# Side-chain replacements in a nanobody against a DNA polymerase V subunit

The target was the autoproteolytic subunit of the translesion, error-prone DNA polymerase V from Marinobacter, or possibly one domain of it.

Target sequence: IEKTLDLNELCIEHPAATFFVRVQGESMIEAGIFPDDVLVVDRSLRAGHGDIIIASLRSEMTVKQLHLTPPPVRLLPRNPAFAPIVLGEDDVLEVFGVVTNVVRSLRRGGKA

The site combined strands and loops, with hydrophobic side chains, a run of prolines and several charged residues. The binder was a 121-residue nanobody.

Starting binder sequence: QVQLVESGGGLVQAGGSLRLSCAASGFSISDYYMYWYRQAPGKEREWVAAINPNGTDTRYADSVKGRFTISRDNAKNTVYLQMNSLKPEDTAVYYCNVALLDSLGKIRYYWGQGTQVTVSA

This is the structural model for those sequences.
């Protein structure tokens, strides 16, 4: 290893457009996203098919995989216990950003 | 103002061809998946074809595979549907559609007014 890695350099491409969200659910566990993980979210990126996004649908905030093709447009969980959320013709999906990284503490400890 | 305007529909004999166009205004199609749907009399609107932003991934409903080709010209802000080997079952109003991210960060569907395609036996 010739140099020390900086987590900000590794994960944050657009600092002014990046925010962090702590995960509070299990809908994405098959994508490797678990409760208490911290998601790195970039609001400057254009969400595309297959991206994991932070979004609101019908006043419900969620982390899901965006599915644009083939239609219908839907938000996919990555956990078989959860159902896809279909974007109906009159729905409005509010995208807050694209999840680019997951940061997970492997050391179980109390907050401090 | 977002608008989608379809054209190129008409009456055609079975086995014939038509090329539909969808001219978009109020946004650039270069950033978006674009879709064609159709609605036959007495039926629900059904998906026909989809194309990704740069045109490298096209998808089709099973009923039209091999006969219809979706394409795009991003410089002209226009999507096309080439319909070959037309059948009476293809008779429908054809709609252009986008799920568009607006300046407020919201995704919603936009639809054109539609263009009538009628295929006679």
């Amino acid at each position: 290893i010739e140099k020390t890695l900086d987590l900000n350099e590794l994960c944050i491409e657009h600092p002014a457009a990046t925010f962090f969200v702590r995960v509070q659910g299990e809908s994405m566990i098959e994508a490797g996203i678990f409760p208490d993980d911290v998601l790195v979210v970039d609001r400057s990126l254009r969400a595309g098919h297959g991206d994991i996004i932070i979004a609101s649908l019908r006043s419900e905030m969620t982390v899901k995989q965006l599915h644009l093709t083939p239609p219908p447009v839907r938000l996919l969980p990555r956990n078989p216990a959860f159902a896809p959320i279909v974007l109906g013709e009159d729905d409005v999906l509010e995208v807050f950003g694209v999840v680019t990284n997951v940061v997970r503490s492997l050391r179980r400890g109390g907050k401090a | 103002q977002v608008q989608l305007v379809e054209s190129g529909g008409g009456l055609v004999q079975a086995g014939g061809s038509l090329r539909l166009s969808c001219a978009a205004s109020g946004f650039s199609i270069s950033d978006y998946y674009m879709y064609w749907y159709r609605q036959a009399p007495g039926k629900e609107r059904e998906w026909v074809a989809a194309i990704n932003p740069n045109g490298t991934d096209t998808r089709y409903a099973d009923s039209v595979k091999g006969r219809f080709t979706i394409s795009r010209d991003n410089a002209k802000n226009t999507v096309y549907l080439q319909m070959n080997s037309l059948k009476p079952e293809d008779t429908a109003v054809y709609y252009c559609n986008v799920a568009l991210l607006d300046s407020l960060g919201k995704i919603r569907y936009y639809w054109g007014q539609g263009t009538q395609v009628t295929v006679s036996a």

Positions are numbered sequentially along each chain, not by an antibody scheme. All structures and effects on binding were computed from modelled interfaces, and none was measured. Each variant was compared with its parent, the best design up to that point.

## R to N at position 108

The binder's R108, in CDR3, lay against target V92. With N in its place, predicted binding was impaired. The variant had no reliable pose, so the cause is uncertain, though asparagine may be too short to cover the valine.

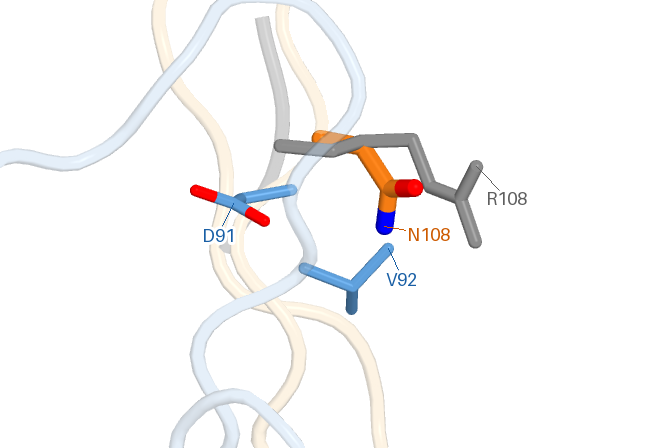
R to N at position 108, laid onto the parent's pose near target D91 and V92, with the old side chain gray, the new one orange and target residues blue. The close-ups each come from a single predicted structure, whose polar contacts are dashed; the text counts only contacts that most of the models share.

## Y to F at position 109

Y109 in CDR3 hydrogen-bonded to the backbone of target V73 and L87, and touched both residues as well as G88 and E89. Once F was introduced, the predicted interaction weakened. Phenylalanine lacks tyrosine's hydroxyl, but without a dependable pose the loss could not be pinned on that.

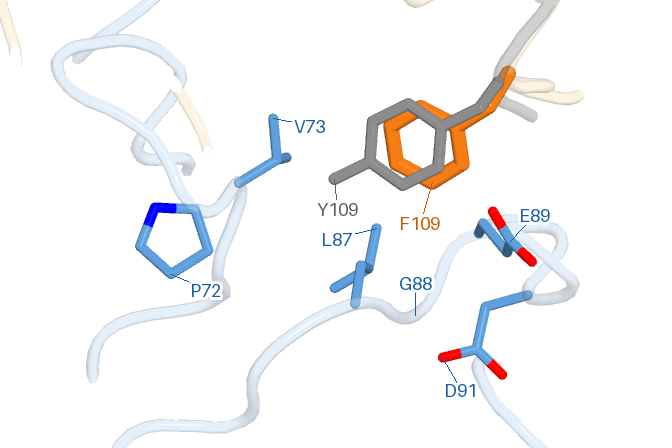
Y to F at position 109, with target V73, L87, G88 and E89.

## Y to I at position 109

The same tyrosine, beside target V73 and L87, was replaced with isoleucine. Predicted binding dropped, and the binder's placement was again uncertain. Branching close to the backbone may have fitted this space poorly.

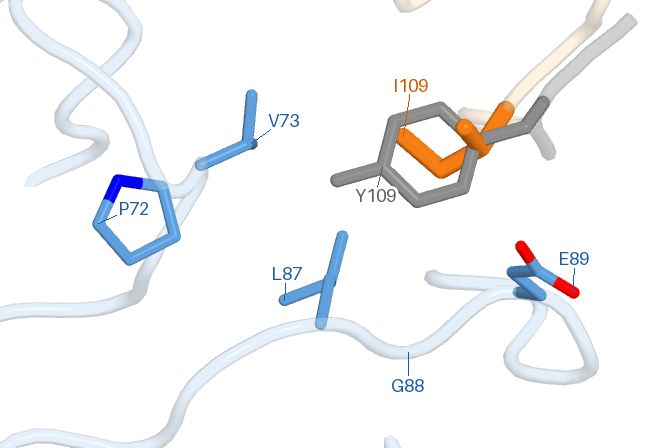
Y to I at position 109, with target P72, V73 and L87 through E89.

## A to T at position 50

A50 in CDR2, which only grazed target T69 and P71, became threonine. The computed outcome was essentially no change. Threonine grazed the same pair, apparently adding little.

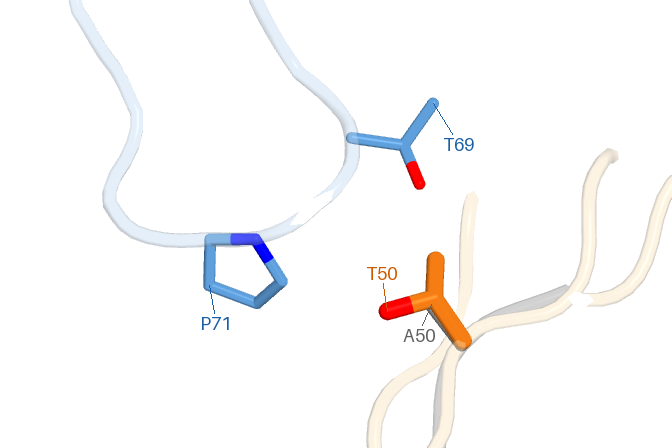
A to T at position 50, with target T69 and P71.

## L to V at position 101

L101 in CDR3 made marginal contact with target R46. Shortening it to valine was predicted to be neutral for binding. V101 sat more fully against R46, but that contact brought no evident advantage.

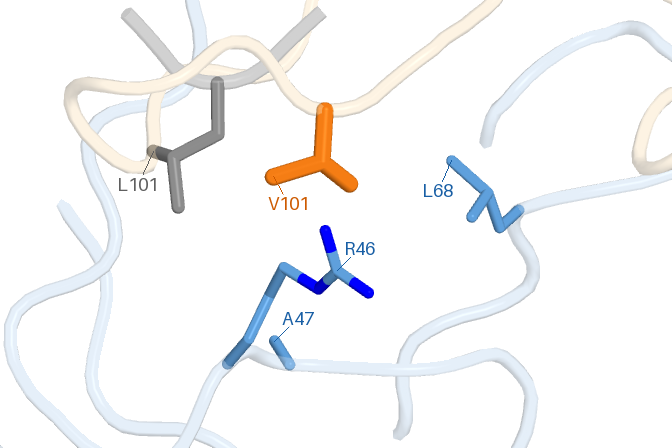
L to V at position 101, with target R46, A47 and L68.

## D to L at position 31

D31 in CDR1 rested against target R46 and formed a backbone hydrogen bond with it. For the variant carrying leucine, predicted association was on par with the parent. L31 only brushed R46, suggesting that the original contacts were dispensable.

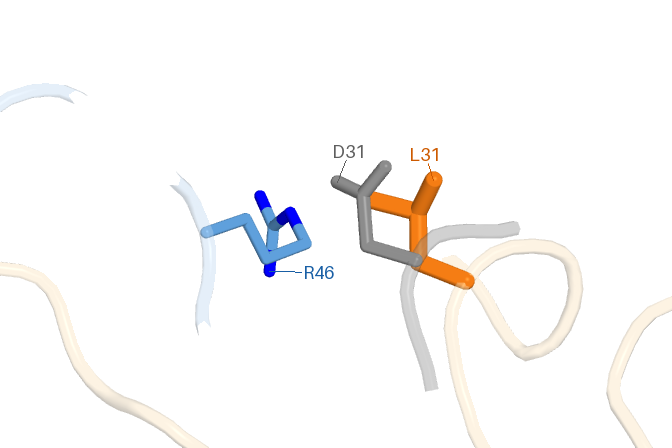
D to L at position 31, with target R46.

## K to W at position 106

K106 in CDR3 touched target V92 and E94, forming a salt bridge with the latter. Tryptophan had no net effect on predicted binding. It kept both contacts without the charge pair, so its broad ring may have compensated, or the bridge contributed little.

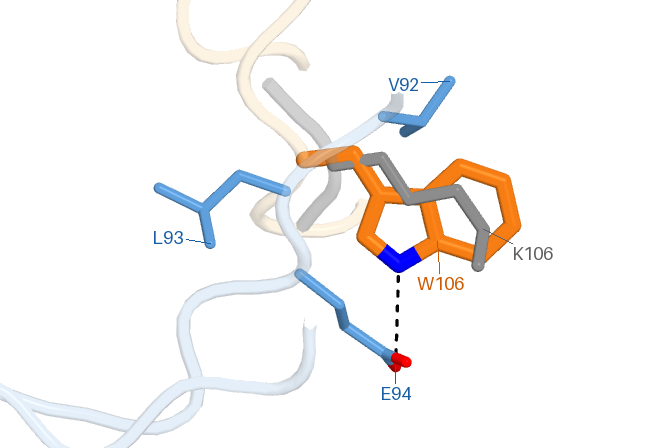
K to W at position 106, with target V92, L93 and E94.

## Y to K at position 109

The parent still had tyrosine against target V73, L87, G88 and E89. With lysine there, the computed interaction weakened and no trustworthy pose emerged. A charge was perhaps unwelcome beside the hydrophobic V73 and L87, despite the nearby E89.

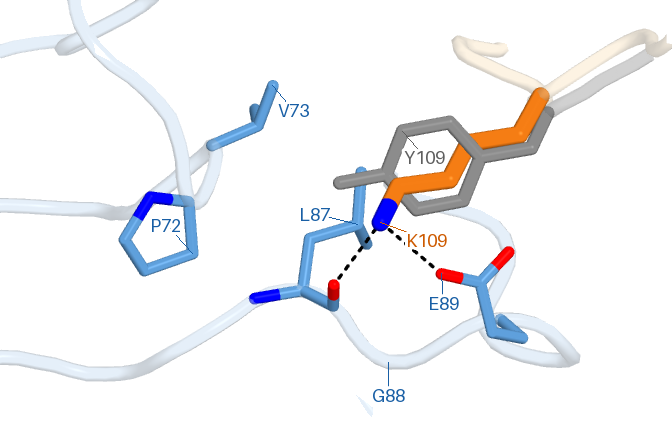
Y to K at position 109, with target V73, L87, G88 and E89.

## L to Y at position 104

L104 in CDR3 had no consistent contact with the target. Given tyrosine, predicted binding stayed level. The new ring found no lasting partner either, which probably explains the indifference.

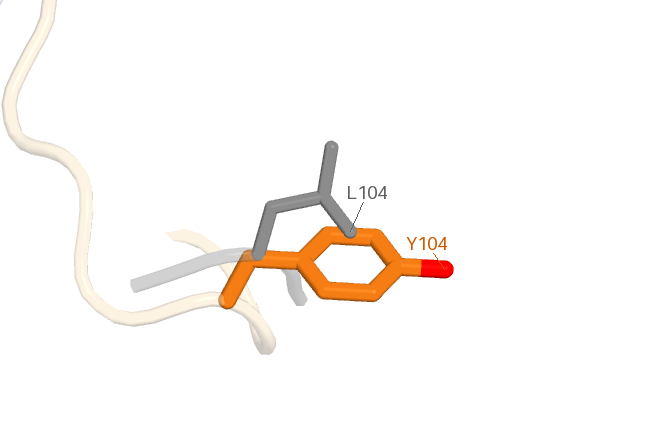
L to Y at position 104, with no target residue close enough to draw.

## Y to L at position 109

Y109, with its hydrogen bonds to the backbone of target V73 and L87, was changed to leucine. The outcome was a large predicted improvement, and this variant became the parent.

L109 retained only the contact with L87, while the binder's Y35 gained one with target V73. The tyrosine's hydrogen bonds were therefore not essential in the model. Leucine may have let the surfaces settle together better, but hydrophobicity alone cannot explain the gain, since phenylalanine and isoleucine both fared worse than tyrosine. Exact shape probably mattered.

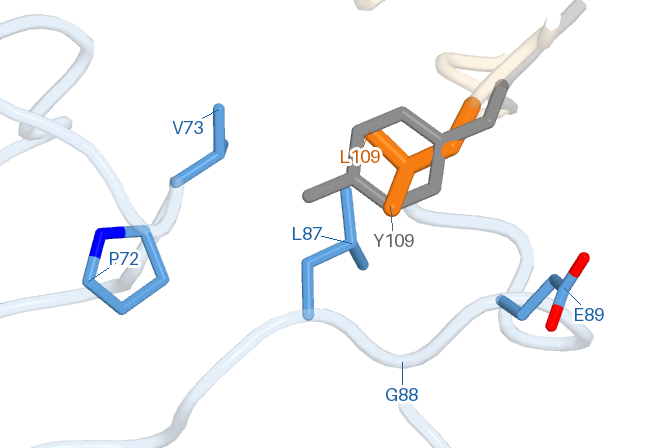
Y to L at position 109, with target P72, V73 and L87 through E89.

## I to M at position 107

I107 in CDR3 lay against target L93 and V95, with a backbone-to-backbone hydrogen bond to L93. Methionine was strongly favorable for predicted binding and was carried forward alongside L109.

M107 kept the hydrogen bond and contact with L93, gave up V95, and reached target L66 and L87. Its longer, flexible, unbranched side chain probably fitted this leucine cluster better. Elsewhere, the binder's L101 picked up target V95, and its Y32 hydrogen-bonded to target R46.

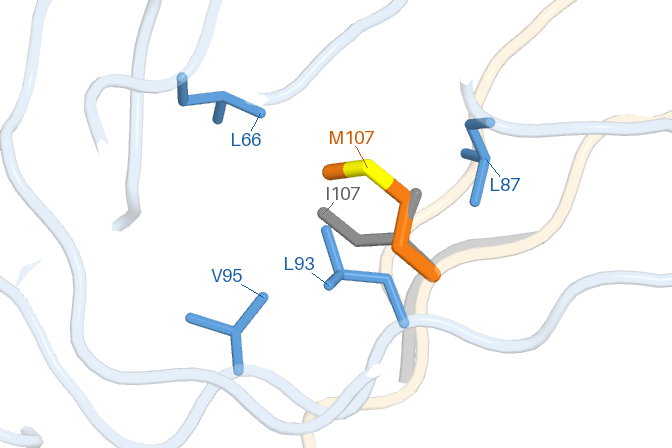
I to M at position 107, with target L66, L87, L93 and V95.

## N to D at position 54

N54 in CDR2 had no persistent target contact. With aspartate, predicted association matched the parent's. D54 also lacked a steady partner, and a new contact between the binder's L109 and target G88 made no apparent difference.

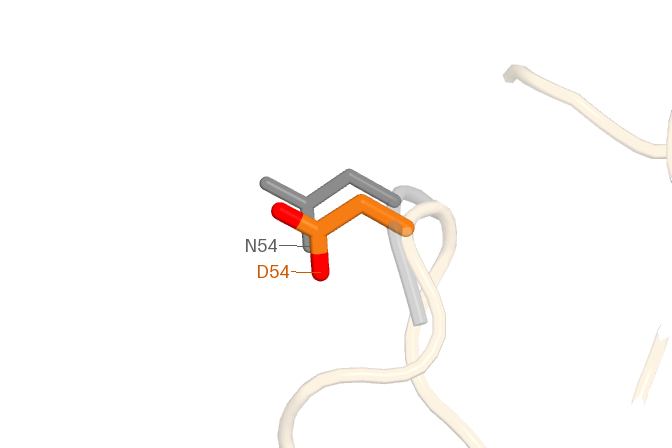
N to D at position 54, with no target residue close enough to draw.

## K to Y at position 106

K106 still touched target V92 and formed its salt bridge with E94. Replacing it with tyrosine had no net computed effect. Y106 lay against both and hydrogen-bonded to E94. As with tryptophan, a long side chain seemed to serve here without a positive charge.

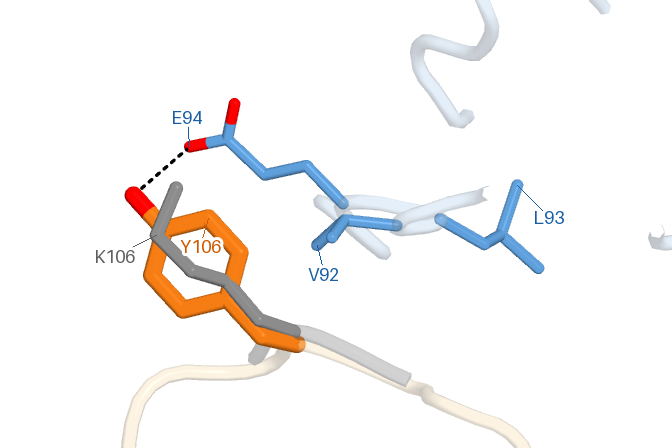
K to Y at position 106, with target V92, L93 and E94.

## Y to K at position 33

Y33 in CDR1 nestled against target H49, L68 and T69. Once lysine was introduced, the predicted interaction weakened sharply, leaving no reliable pose. A flexible, charged chain was probably a poor substitute for a flat ring on this patch.

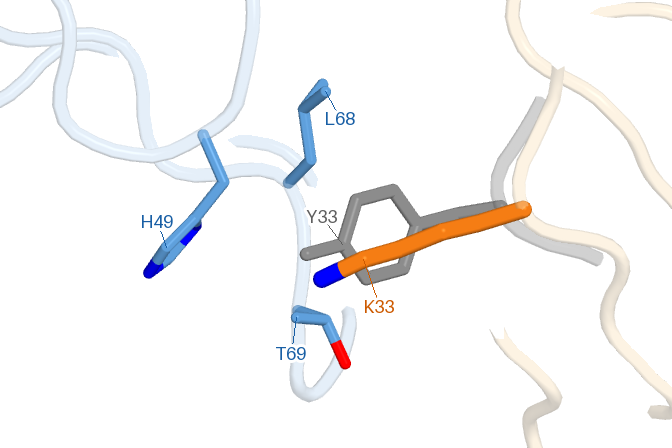
Y to K at position 33, with target H49, L68 and T69.

## R to N at position 59

R59 in CDR2 skimmed target T69 and P70. With asparagine, predicted binding held steady. N59 formed a hydrogen bond to T69, but such bonds at an interface's edge often gain little over bonds to water.

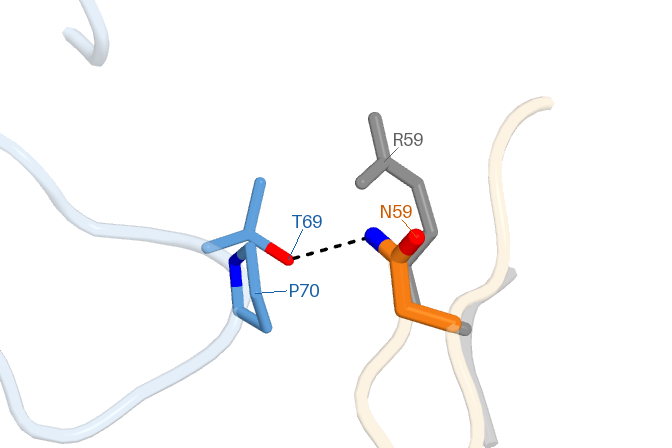
R to N at position 59, with target T69 and P70.

## Y to E at position 32

Y32 in CDR1, hydrogen-bonded to target R46, was changed to glutamate. The result was a predicted improvement, and E32 joined L109 and M107 in the parent.

E32 formed a salt bridge with R46, and its negative charge plausibly suited the arginine better than a neutral tyrosine did. Other new contacts may have helped: the binder's L101 lay against R46 and made a backbone hydrogen bond with it, while M107 reached target L68.

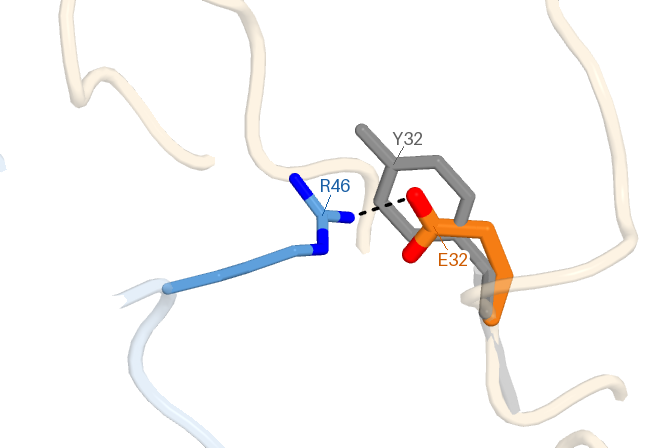
Y to E at position 32, with target R46.

## Y to H at position 33

Y33 still lay against target H49, L68 and T69. Histidine was neutral for predicted binding, so tyrosine stayed. H33 kept L68 and T69 but lost H49. Taken with the lysine result, this suggests that a ring against L68 and T69 mattered more than reaching H49.

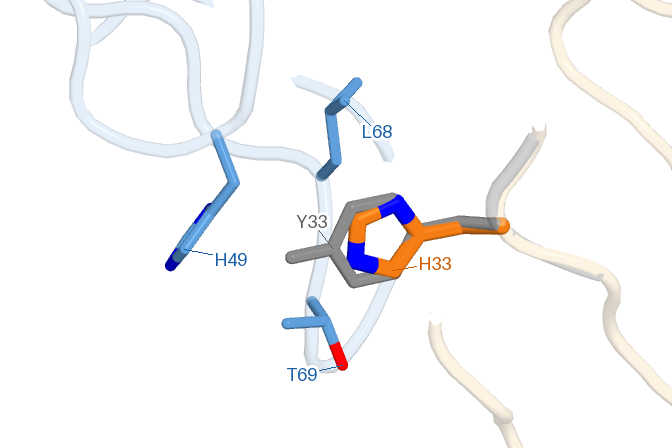
Y to H at position 33, with target H49, L68 and T69.

## The final design

The best design carried Y to E at position 32, I to M at position 107 and Y to L at position 109. Its predicted binding was far better than the starting binder's, and its interface was modelled with confidence.

Final binder sequence: QVQLVESGGGLVQAGGSLRLSCAASGFSISDEYMYWYRQAPGKEREWVAAINPNGTDTRYADSVKGRFTISRDNAKNTVYLQMNSLKPEDTAVYYCNVALLDSLGKMRLYWGQGTQVTVSA

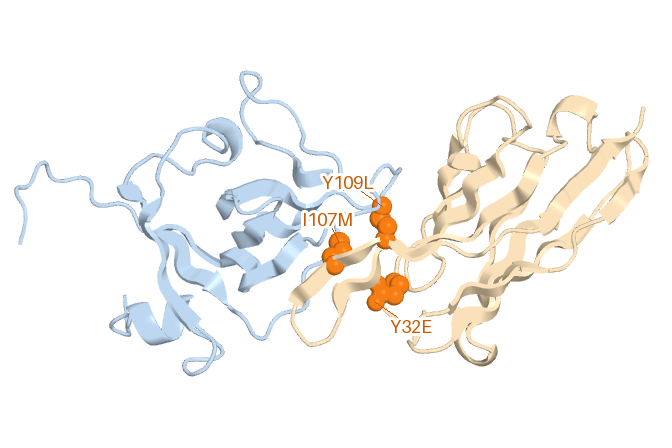
The whole final complex, with the target pale blue, the binder pale orange and side chains that differ from the start as orange spheres.

## What this target wants from a binder

The predictions favor well-fitted hydrophobic side chains in CDR3: methionine at 107 against target L66, L68, L87 and L93, and leucine at 109 against L87. In CDR1, they favor glutamate at 32 opposite target R46, and a ring, tyrosine or histidine, at 33.

Other modelled contacts were never tested directly. The binder's G105 and M107 paired through their backbones with target V95 and L93. Its Y35, Y37 and W47 gathered around target P71, with Y35 also hydrogen-bonding to the L68 backbone, and its R45 formed a salt bridge with target E89.

Binder positions 31, 50, 54, 59, 101, 104 and 106 tolerated the replacements tried, without predicted gain. The predictions argue against lysine at 33 above all, against asparagine in place of arginine at 108, and against phenylalanine, isoleucine or lysine at 109.